# Nanobody variants against a Ferrimonas chalcone isomerase-like protein

The target was a chalcone isomerase-like protein from Ferrimonas, possibly a single domain of it. Its binding site combined hydrophobic strands and loops with neighbouring helices, one of them rich in charged side chains.

Target sequence: MVSSTLVALSLVLSQASPLAALQPVGETRLKVLWFEVYNARLYSHNGDYNGIQAPLALELEYLRDIDADDLVEKTREEWQRLGLYRADQSEPWLNRLSTLWPDVEKGDRLTLKLEPDHSAFYFNDQPLGRVDGGGFGLSFVAIWLHPEARYPKLRSQLIGD

Starting nanobody (VHH) sequence: QVQLVESGGGMVQPGGSLRLSCAASGFTFSNYEMSWVRRAPGKGPEWVSYINKDGSQKLYADSVKGRFTISRDNAKNTLYLQMNSLKPEDTALYYCARIELFLVPSVYWGQGTQVTVSS

Here is the predicted structure of the unmutated complex.
Amino acid sequence: MVSSTLVALSLVLSQASPLAALQPVGETRLKVLWFEVYNARLYSHNGDYNGIQAPLALELEYLRDIDADDLVEKTREEWQRLGLYRADQSEPWLNRLSTLWPDVEKGDRLTLKLEPDHSAFYFNDQPLGRVDGGGFGLSFVAIWLHPEARYPKLRSQLIGD
Amino acid sequence: QVQLVESGGGMVQPGGSLRLSCAASGFTFSNYEMSWVRRAPGKGPEWVSYINKDGSQKLYADSVKGRFTISRDNAKNTLYLQMNSLKPEDTALYYCARIELFLVPSVYWGQGTQVTVSS
């Protein structure tokens, strides 16, 4: 009994979800017209949203197939729209994403976990790779969480309003 | 700024044909997938057809499959919908749409062109 409990805890720690130490803040399903695009879930240390700051995690569970190149190009476009794009900073980040991201299929989950000094991507809970420095993660989640994000209702649901 | 202008609508008898056109400007047309969407009186928007960037993949709603053909001419920045064997239930305002469903979706469409199928 005690040994089984310790083994279960060890297995959880050795296979920990990137979200295991975090609390849910909000969730939503992105629907555009008659298309369902993804489920989105935001996590923080304590379940509260206190602005765009580490630690945060954003999980997208895709409801359709999407090419990685389209995700990268849309990232550039949204950073430009939000006034966050600077070629000397943003293009190296976009190049990193193009080497990091696989094509996604319906049911796949892509998770970004922000830490103070880096961000890490997970694909179906498996480590995909990281981006060093604190600036990338803040700019990336701003796509959904910036006050001028393209879908204000989606932002409100993610931040727990 | 993205502009999409539909034309070619009109009144036609059941069993007839129409060809819709959509002139695109303000973006590199050949880099985008395109769709036709329609809105019947008193109803919400309904997806009709889809075409990928080079026209090699085309999809249709079950209600129009076999009767409608989507096509594009990237040199002329124009999207087309050939509508054959028209039925009264095809009566609607037809929109050309640029729908992007990646990361944070974008949707653009024009004012539409009216198709009326009646005797």
């Amino acid at each position: 009994m005690v040994s089984s409990t310790l083994v279960a805890l060890s297995l959880v720690l050795s296979q920990a979800s990137p979200l295991a130490a975090l609390q849910p803040v909000g969730e939503t399903r992105l629907k555009v017209l008659w298309f369902e695009v993804y489920n989105a879930r935001l996590y923080s240390h304590n379940g509260d949203y206190n602005g765009i700051q580490a630690p945060l995690a954003l999980e997208l569970e895709y409801l359709r197939d999407i090419d990685a190149d389209d995700l990268v190009e849309k990232t550039r476009e949204e950073w430009q729209r939000l006034g966050l794009y600077r070629a000397d900073q943003s293009e190296p980040w976009l190049n990193r994403l193009s080497t990091l991201w696989p094509d996604v299929e319906k049911g796949d989950r892509l998770t970004l976990k922000l830490e103070p000094d880096h961000s890490a991507f997970y694909f179906n809970d498996q480590p995909l790779g990281r981006v060093d420095g604190g600036g990338f993660g803040l700019s990336f989640v701003a796509i959904w969480l910036h006050p001028e994000a393209r879908y204000p209702k989606l932002r409100s649901q993610l931040i727990g309003d | 700024q993205v502009q999409l202008v539909e034309s070619g609508g009109g009144m036609v008898q059941p069993g007839g044909s129409l060809r819709l056109s959509c002139a695109a400007s303000g973006f590199t047309f050949s880099n985008y997938e395109m769709s036709w969407v329609r809105r019947a009186p008193g109803k919400g928007p309904e997806w009709v057809s889809y075409i990928n960037k080079d026209g090699s993949q085309k999809l249709y709603a079950d209600s129009v499959k076999g009767r409608f053909t989507i096509s594009r001419d990237n040199a002329k920045n124009t999207l087309y919908l050939q509508m054959n064997s028209l039925k009264p239930e095809d009566t609607a305002l037809y929109y050309c749409a640029r729908i992007e469903l990646f990361l944070v979706p974008s949707v653009y469409w024009g004012q539409g062109t009216q198709v009326t199928v009646s005797s």

Residues are numbered sequentially along each chain, without an antibody numbering scheme. All structures and binding effects described here were computed, so experiments could give different answers.

In the starting model, the binder's CDR3 loop lay across the site, while its framework residues Val37, Pro45 and Trp47 surrounded target Trp34. Each mutant was made from the best design so far and compared with it.

## 1. Proline 105 to phenylalanine

Changing proline 105 to phenylalanine was predicted to weaken binding greatly, and the starting design was kept. This CDR3 proline had nestled against target Leu30, Val32, Val37 and Tyr151, with a backbone hydrogen bond to Tyr151. The mutant could not be placed reliably, so a poor fit for the larger ring, or the loss of proline's backbone restraint, could only be inferred.

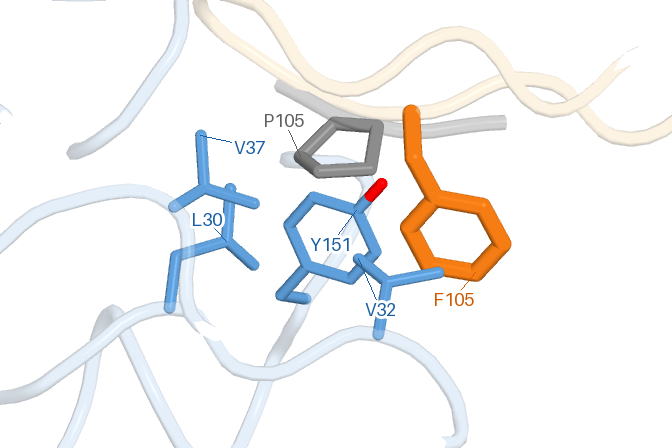
Proline 105 to phenylalanine, with the old side chain in gray, the new one in orange, and target Leu30, Val32, Val37 and Tyr151 in blue. Only one of the repeated predictions is pictured each time, with dashes for its possible hydrogen bonds; the text follows the consensus of the predictions, so the two can differ.

## 2. Glutamate 100 to aspartate

With glutamate 100 changed to aspartate, the modelled interaction got stronger, and the mutation was carried forward. At this CDR3 position, both acids formed a salt bridge with target Lys74 and sat near the like-charged target Glu77. Elsewhere, binder Lys53 gained a salt bridge with target Asp67, although binder Arg98 came close to the positive Lys74. The shorter side chain may have let the binder settle into better overall charge pairing.

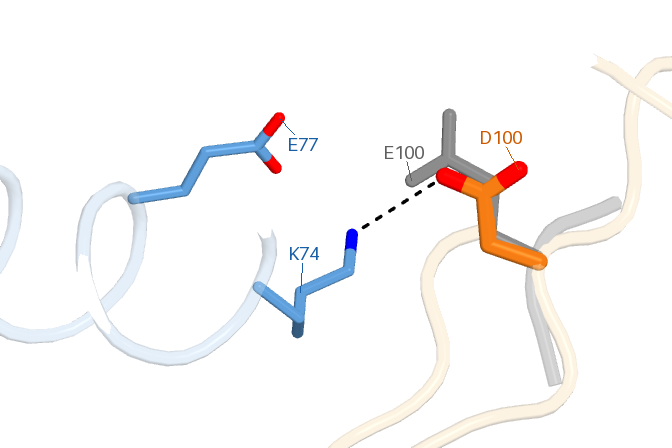
Glutamate 100 to aspartate, beside target Lys74 and Glu77.

## 3. Proline 105 to phenylalanine, with Asp100

On the Asp100 design, proline 105 to phenylalanine came out behind in the prediction and was dropped. The ring touched target Val32 and Tyr151 but lost Leu30, Val37 and the backbone hydrogen bond. Binder Ile99 and Val107 also left target Leu33, and binder Val104 left target Ile143. The bulkier residue probably displaced the loop, at a cost that a new backbone hydrogen bond from binder Leu101 to target Arg64 did not repay.

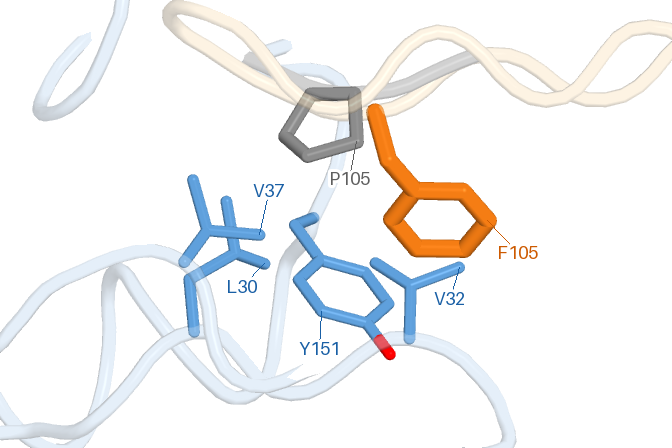
Proline 105 to phenylalanine, among target Leu30, Val32, Val37 and Tyr151.

## 4. Positions 101, 103 and 105

Combining leucine 101 to tyrosine, leucine 103 to valine and proline 105 to isoleucine made the modelled interaction much weaker, so none was kept. Binder Leu101 had rested on target Val32, Phe35, Val37 and Arg64, while Leu103 reached target Leu71, Lys74, Thr75, Ile143 and Trp144. Reshaping these hydrophobic contacts together may have spoiled the loop's fit, but no dependable structure emerged and no single mutation could be blamed.

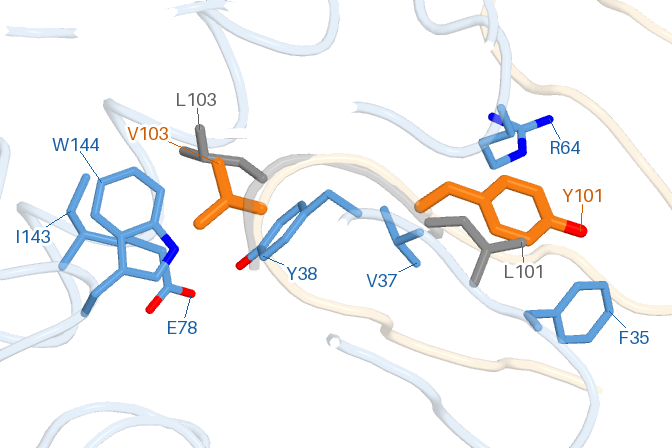
Leucine 103 to valine and leucine 101 to tyrosine, with target Phe35, Val37, Tyr38, Arg64 and Trp144.

## 5. Tyrosine 32 to phenylalanine

The CDR1 mutation of tyrosine 32 to phenylalanine was predicted to weaken binding and was set aside. The tyrosine had only grazed target Glu77, whereas phenylalanine lay against it. Closer contact need not help: a ring without its hydroxyl is plausibly a poor neighbour for a carboxylate, which prefers water or hydrogen bond donors.

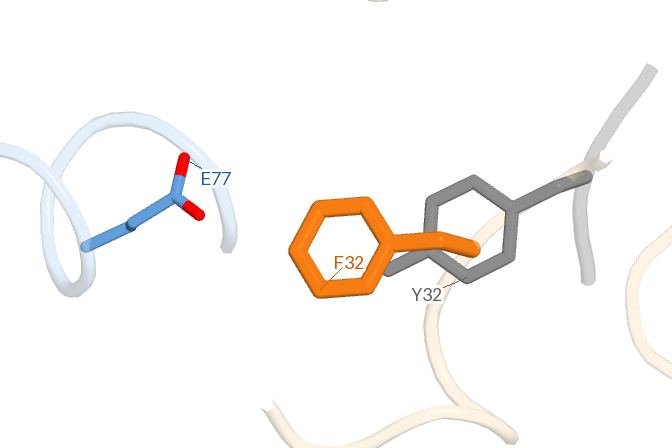
Tyrosine 32 to phenylalanine, next to target Glu77.

## 6. Positions 99, 104 and 105

A mutant carrying isoleucine 99 to phenylalanine, valine 104 to tyrosine and proline 105 to tryptophan came out far behind in the prediction and was discarded. Binder Ile99 had touched target Leu33 and Phe35, and Val104 had sat among target Glu78, Ile143, Trp144, Arg150 and Tyr151. Three aromatic rings may have overcrowded CDR3, though the mutant's placement was too uncertain to show this.

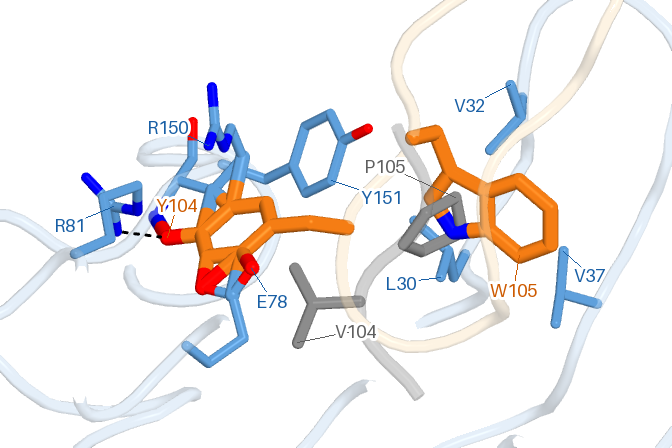
Valine 104 to tyrosine and proline 105 to tryptophan, with target Leu30, Val32, Glu78, Arg150 and Tyr151.

## 7. Leucine 103 to tryptophan

Mutating leucine 103 to tryptophan weakened the modelled interaction, so leucine stayed. The backbone hydrogen bond to target Tyr38 survived, and the indole reached target Leu60, Trp101, Leu110 and Phe140 while giving up Thr75 and Ile143. Binder Tyr32 also gained a hydrogen bond to target Glu77. The contacts alone did not explain the setback, though fitting so large a ring may have strained the pocket.

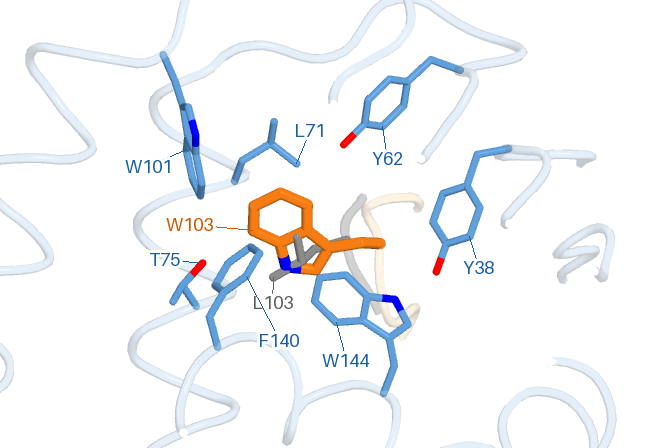
Leucine 103 to tryptophan, among target Tyr38, Leu71, Thr75, Trp101, Phe140 and Trp144.

## 8. Lysine 53 to histidine

In CDR2, lysine 53 to histidine was predicted to weaken binding and was not retained. The lysine had formed salt bridges with target Asp67 and Asp70, whereas histidine made no lasting contact. Being shorter and mostly uncharged at neutral pH, histidine was probably unable to engage this acidic patch.

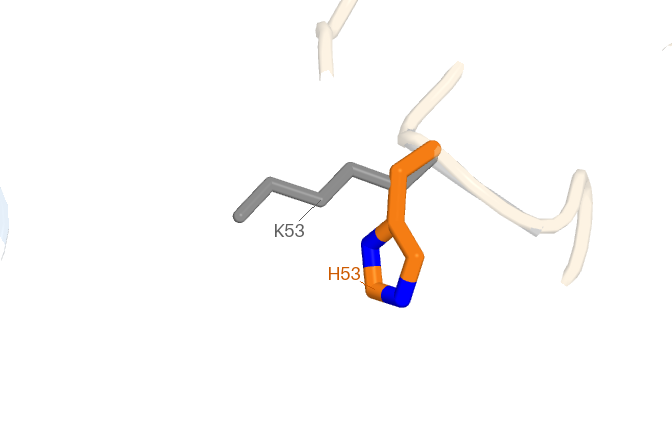
Lysine 53 to histidine, with the old binder laid onto the new pose and no target residue near enough to draw.

## 9. Positions 102, 103 and 104

Together, phenylalanine 102 to isoleucine, leucine 103 to phenylalanine and valine 104 to proline left the modelled interaction far weaker, and all were dropped. Binder Ile102 traded target Asp70 for Leu71. Phe103 lost the backbone hydrogen bond to target Tyr38 and moved from target Leu71, Lys74 and Thr75 towards Ala40, Leu60 and Leu154. Pro104 lacked valine's contacts with target Arg150 and Tyr151. This suggested a rearranged loop tip, without showing which mutation mattered most.

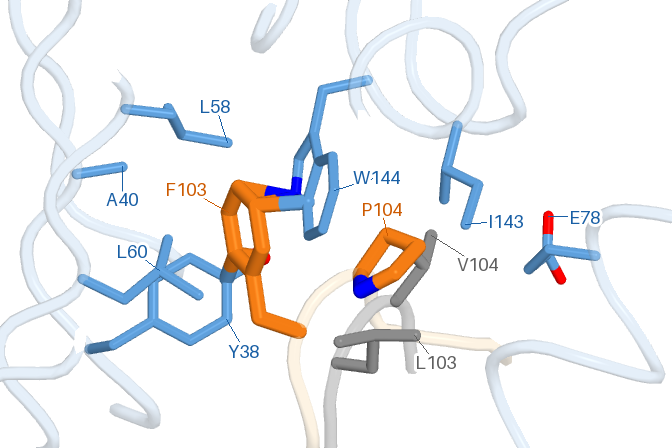
Leucine 103 to phenylalanine and valine 104 to proline, with target Tyr38, Ala40, Leu60, Glu78 and Trp144.

## 10. Positions 50, 106 and 107

The mutant with tyrosine 50 to leucine, serine 106 to threonine and valine 107 to tyrosine came out ahead in the prediction. All three joined Asp100 in the best design so far.

Binder Thr106 kept serine's hydrogen bond to target Lys74 and added contact with target Arg150. Tyr107 covered target Val32 as well as Leu33, while binder Leu101 lost target Val32 and Val37. Position 50, in CDR2, had no persistent contact before or after. The added CDR3 packing was a plausible cause, but this mutant could not separate the three contributions.

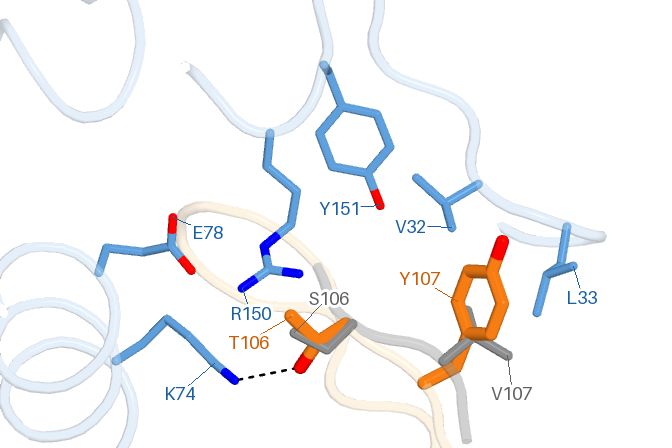
Serine 106 to threonine and valine 107 to tyrosine, with target Val32, Leu33, Lys74 and Arg150.

## 11. Phenylalanine 102 to aspartate

Changing phenylalanine 102 to aspartate left predicted binding about the same, and phenylalanine was kept. The ring had lain against target Ile66, Asp70 and Lys74, whereas aspartate touched only Lys74. Binder Asp100, Val104 and Pro105 also lost packing against target Lys74, Ile143 and Tyr151, respectively. These losses did not account for the level result, although a negative charge near the lysine may have compensated.

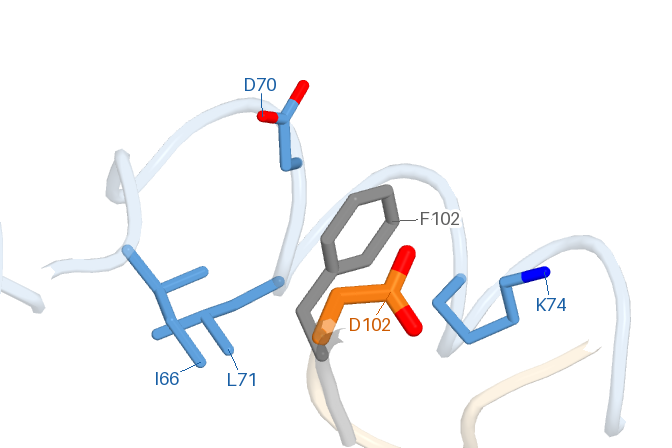
Phenylalanine 102 to aspartate, beside target Ile66, Asp70, Leu71 and Lys74.

## 12. Leucine 103 to phenylalanine

On its own, leucine 103 to phenylalanine was predicted to weaken binding sharply and was rejected. The residue held its backbone hydrogen bond to target Tyr38 and gained target Leu60, Tyr62, Trp101 and Phe140, but lost Thr75. Binder Leu101 regained target Val37, while Asp100 lost packing against target Lys74. As with tryptophan, the pocket appeared to suit a flexible, branched side chain better than a rigid ring. Size alone seemed insufficient as a reason, since the larger tryptophan had cost less on the earlier design.

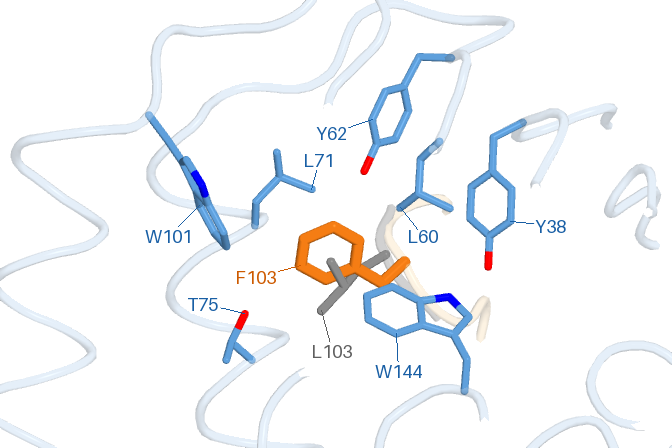
Leucine 103 to phenylalanine, among target Tyr38, Leu60, Tyr62, Thr75, Trp101 and Trp144.

## 13. Valine 104 to leucine

Valine 104 to leucine came out roughly level in the prediction and was not adopted. Leucine preserved the contacts with target Glu78, Ile143, Trp144 and Tyr151 and added Arg150, while binder Asp100 lost packing against target Lys74. Extra hydrocarbon apparently offered little in these partly charged surroundings.

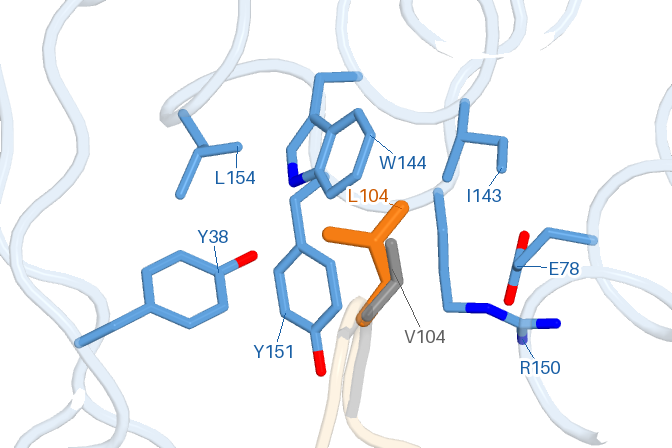
Valine 104 to leucine, with target Glu78, Ile143, Trp144, Arg150 and Tyr151.

## 14. Positions 52, 100 and 106

With asparagine 52 to aspartate, aspartate 100 to glutamate and threonine 106 to serine, the modelled interaction got much weaker, and the best design so far was unchanged. Binder Glu100 kept the salt bridge to target Lys74 but no longer packed against it, and Ser106 lost target Arg150. Binder Arg98 moved away from the like-charged Lys74, and position 52 had no stable contact in either form. Undoing the earlier gain at position 100 probably contributed, though the individual costs were unresolved.

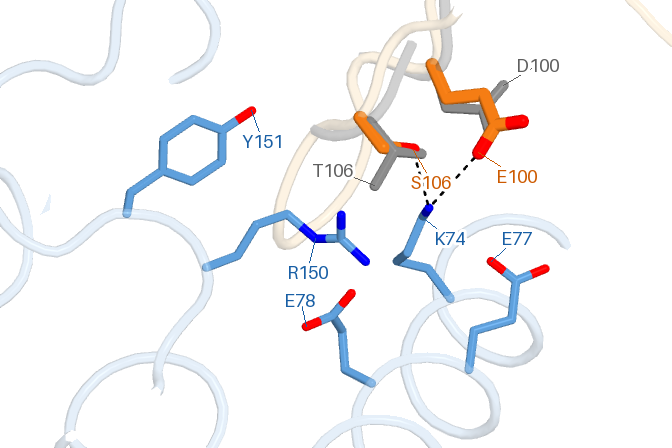
Threonine 106 to serine and aspartate 100 to glutamate, with target Lys74, Glu77 and Arg150.

## 15. Valine 104 to glutamine

Valine 104 to glutamine was predicted to strengthen binding and became part of the best design so far. Glutamine lay against target Glu78, Ile143 and Arg150, gave up Trp144 and Tyr151, and formed a hydrogen bond to the backbone of Ile143. Since leucine had also reached Arg150 without benefit, the amide's hydrogen bond was the likelier source of the gain.

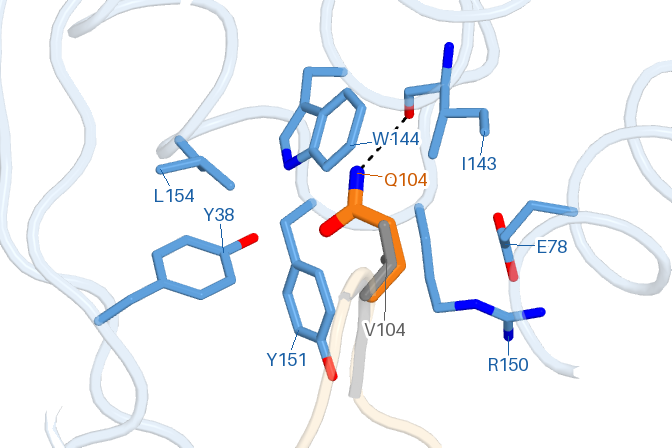
Valine 104 to glutamine, with target Glu78, Ile143, Trp144, Arg150 and Tyr151.

## 16. Positions 102, 103 and 106

Phenylalanine 102 to valine, leucine 103 to serine and threonine 106 to tyrosine together fell far behind in the prediction and were not kept. The model gave no trustworthy arrangement for the complex. Serine may have left the hydrophobic pocket around target Leu71 and Trp144 unfilled, and tyrosine may not have fitted beside target Lys74 and Arg150, but neither effect was isolated.

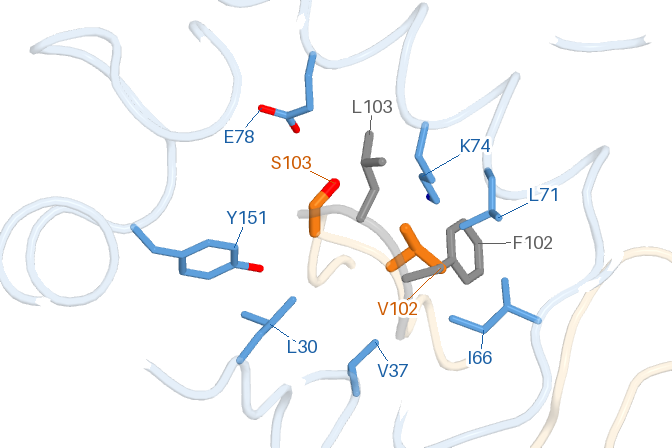
Leucine 103 to serine and phenylalanine 102 to valine, with target Ile66, Leu71, Lys74, Glu78 and Tyr151.

## 17. Threonine 106 to serine

Alone, threonine 106 to serine made the modelled interaction weaker, so threonine remained. Serine still formed the hydrogen bond to target Lys74 but no longer touched target Arg150. The two residues differ by a methyl group, which suggested that this small piece of packing was useful and may have contributed in mutants 10 and 14.

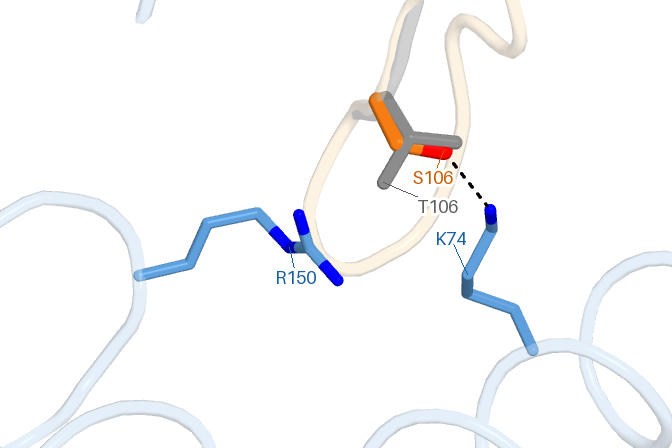
Threonine 106 to serine, beside target Lys74 and Arg150.

## The resulting design and the target's preferences

The best design overall was mutant 15, which came out far ahead of the start in the prediction and had a confidently modelled interface. It carried tyrosine 50 to leucine, glutamate 100 to aspartate, valine 104 to glutamine, serine 106 to threonine and valine 107 to tyrosine.

Final sequence: QVQLVESGGGMVQPGGSLRLSCAASGFTFSNYEMSWVRRAPGKGPEWVSLINKDGSQKLYADSVKGRFTISRDNAKNTLYLQMNSLKPEDTALYYCARIDLFLQPTYYWGQGTQVTVSS

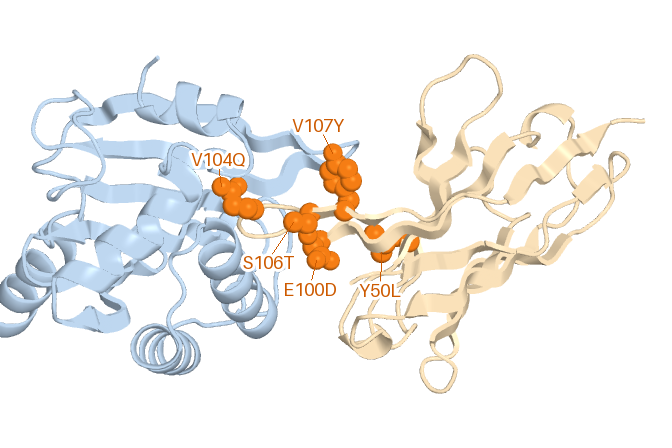
The whole final complex, with the target in pale blue, the binder in pale orange and the side chains that differ from the start as orange spheres.

The predictions favored a CDR3 anchored by leucine at 103, in the pocket by target Leu71 and Trp144, and by proline at 105, against target Leu30, Val32, Val37 and Tyr151. Binder Ile99, Leu101, Tyr107 and hydrophobic framework residues covered the target stretch from Val32 to Phe35, although none was tested alone.

Around this core, the predictions favored well-matched polar residues: lysine at 53 for target Asp67 and Asp70, aspartate at 100 for target Lys74, glutamine at 104 for the backbone of target Ile143, and threonine at 106 for target Lys74 and Arg150. Position 102 accepted phenylalanine and aspartate about equally. The changes to avoid, by these calculations, were aromatic rings at 103 or 105, histidine at 53, removal of the binder's Tyr32 hydroxyl, and combined loop mutations that replaced either anchor.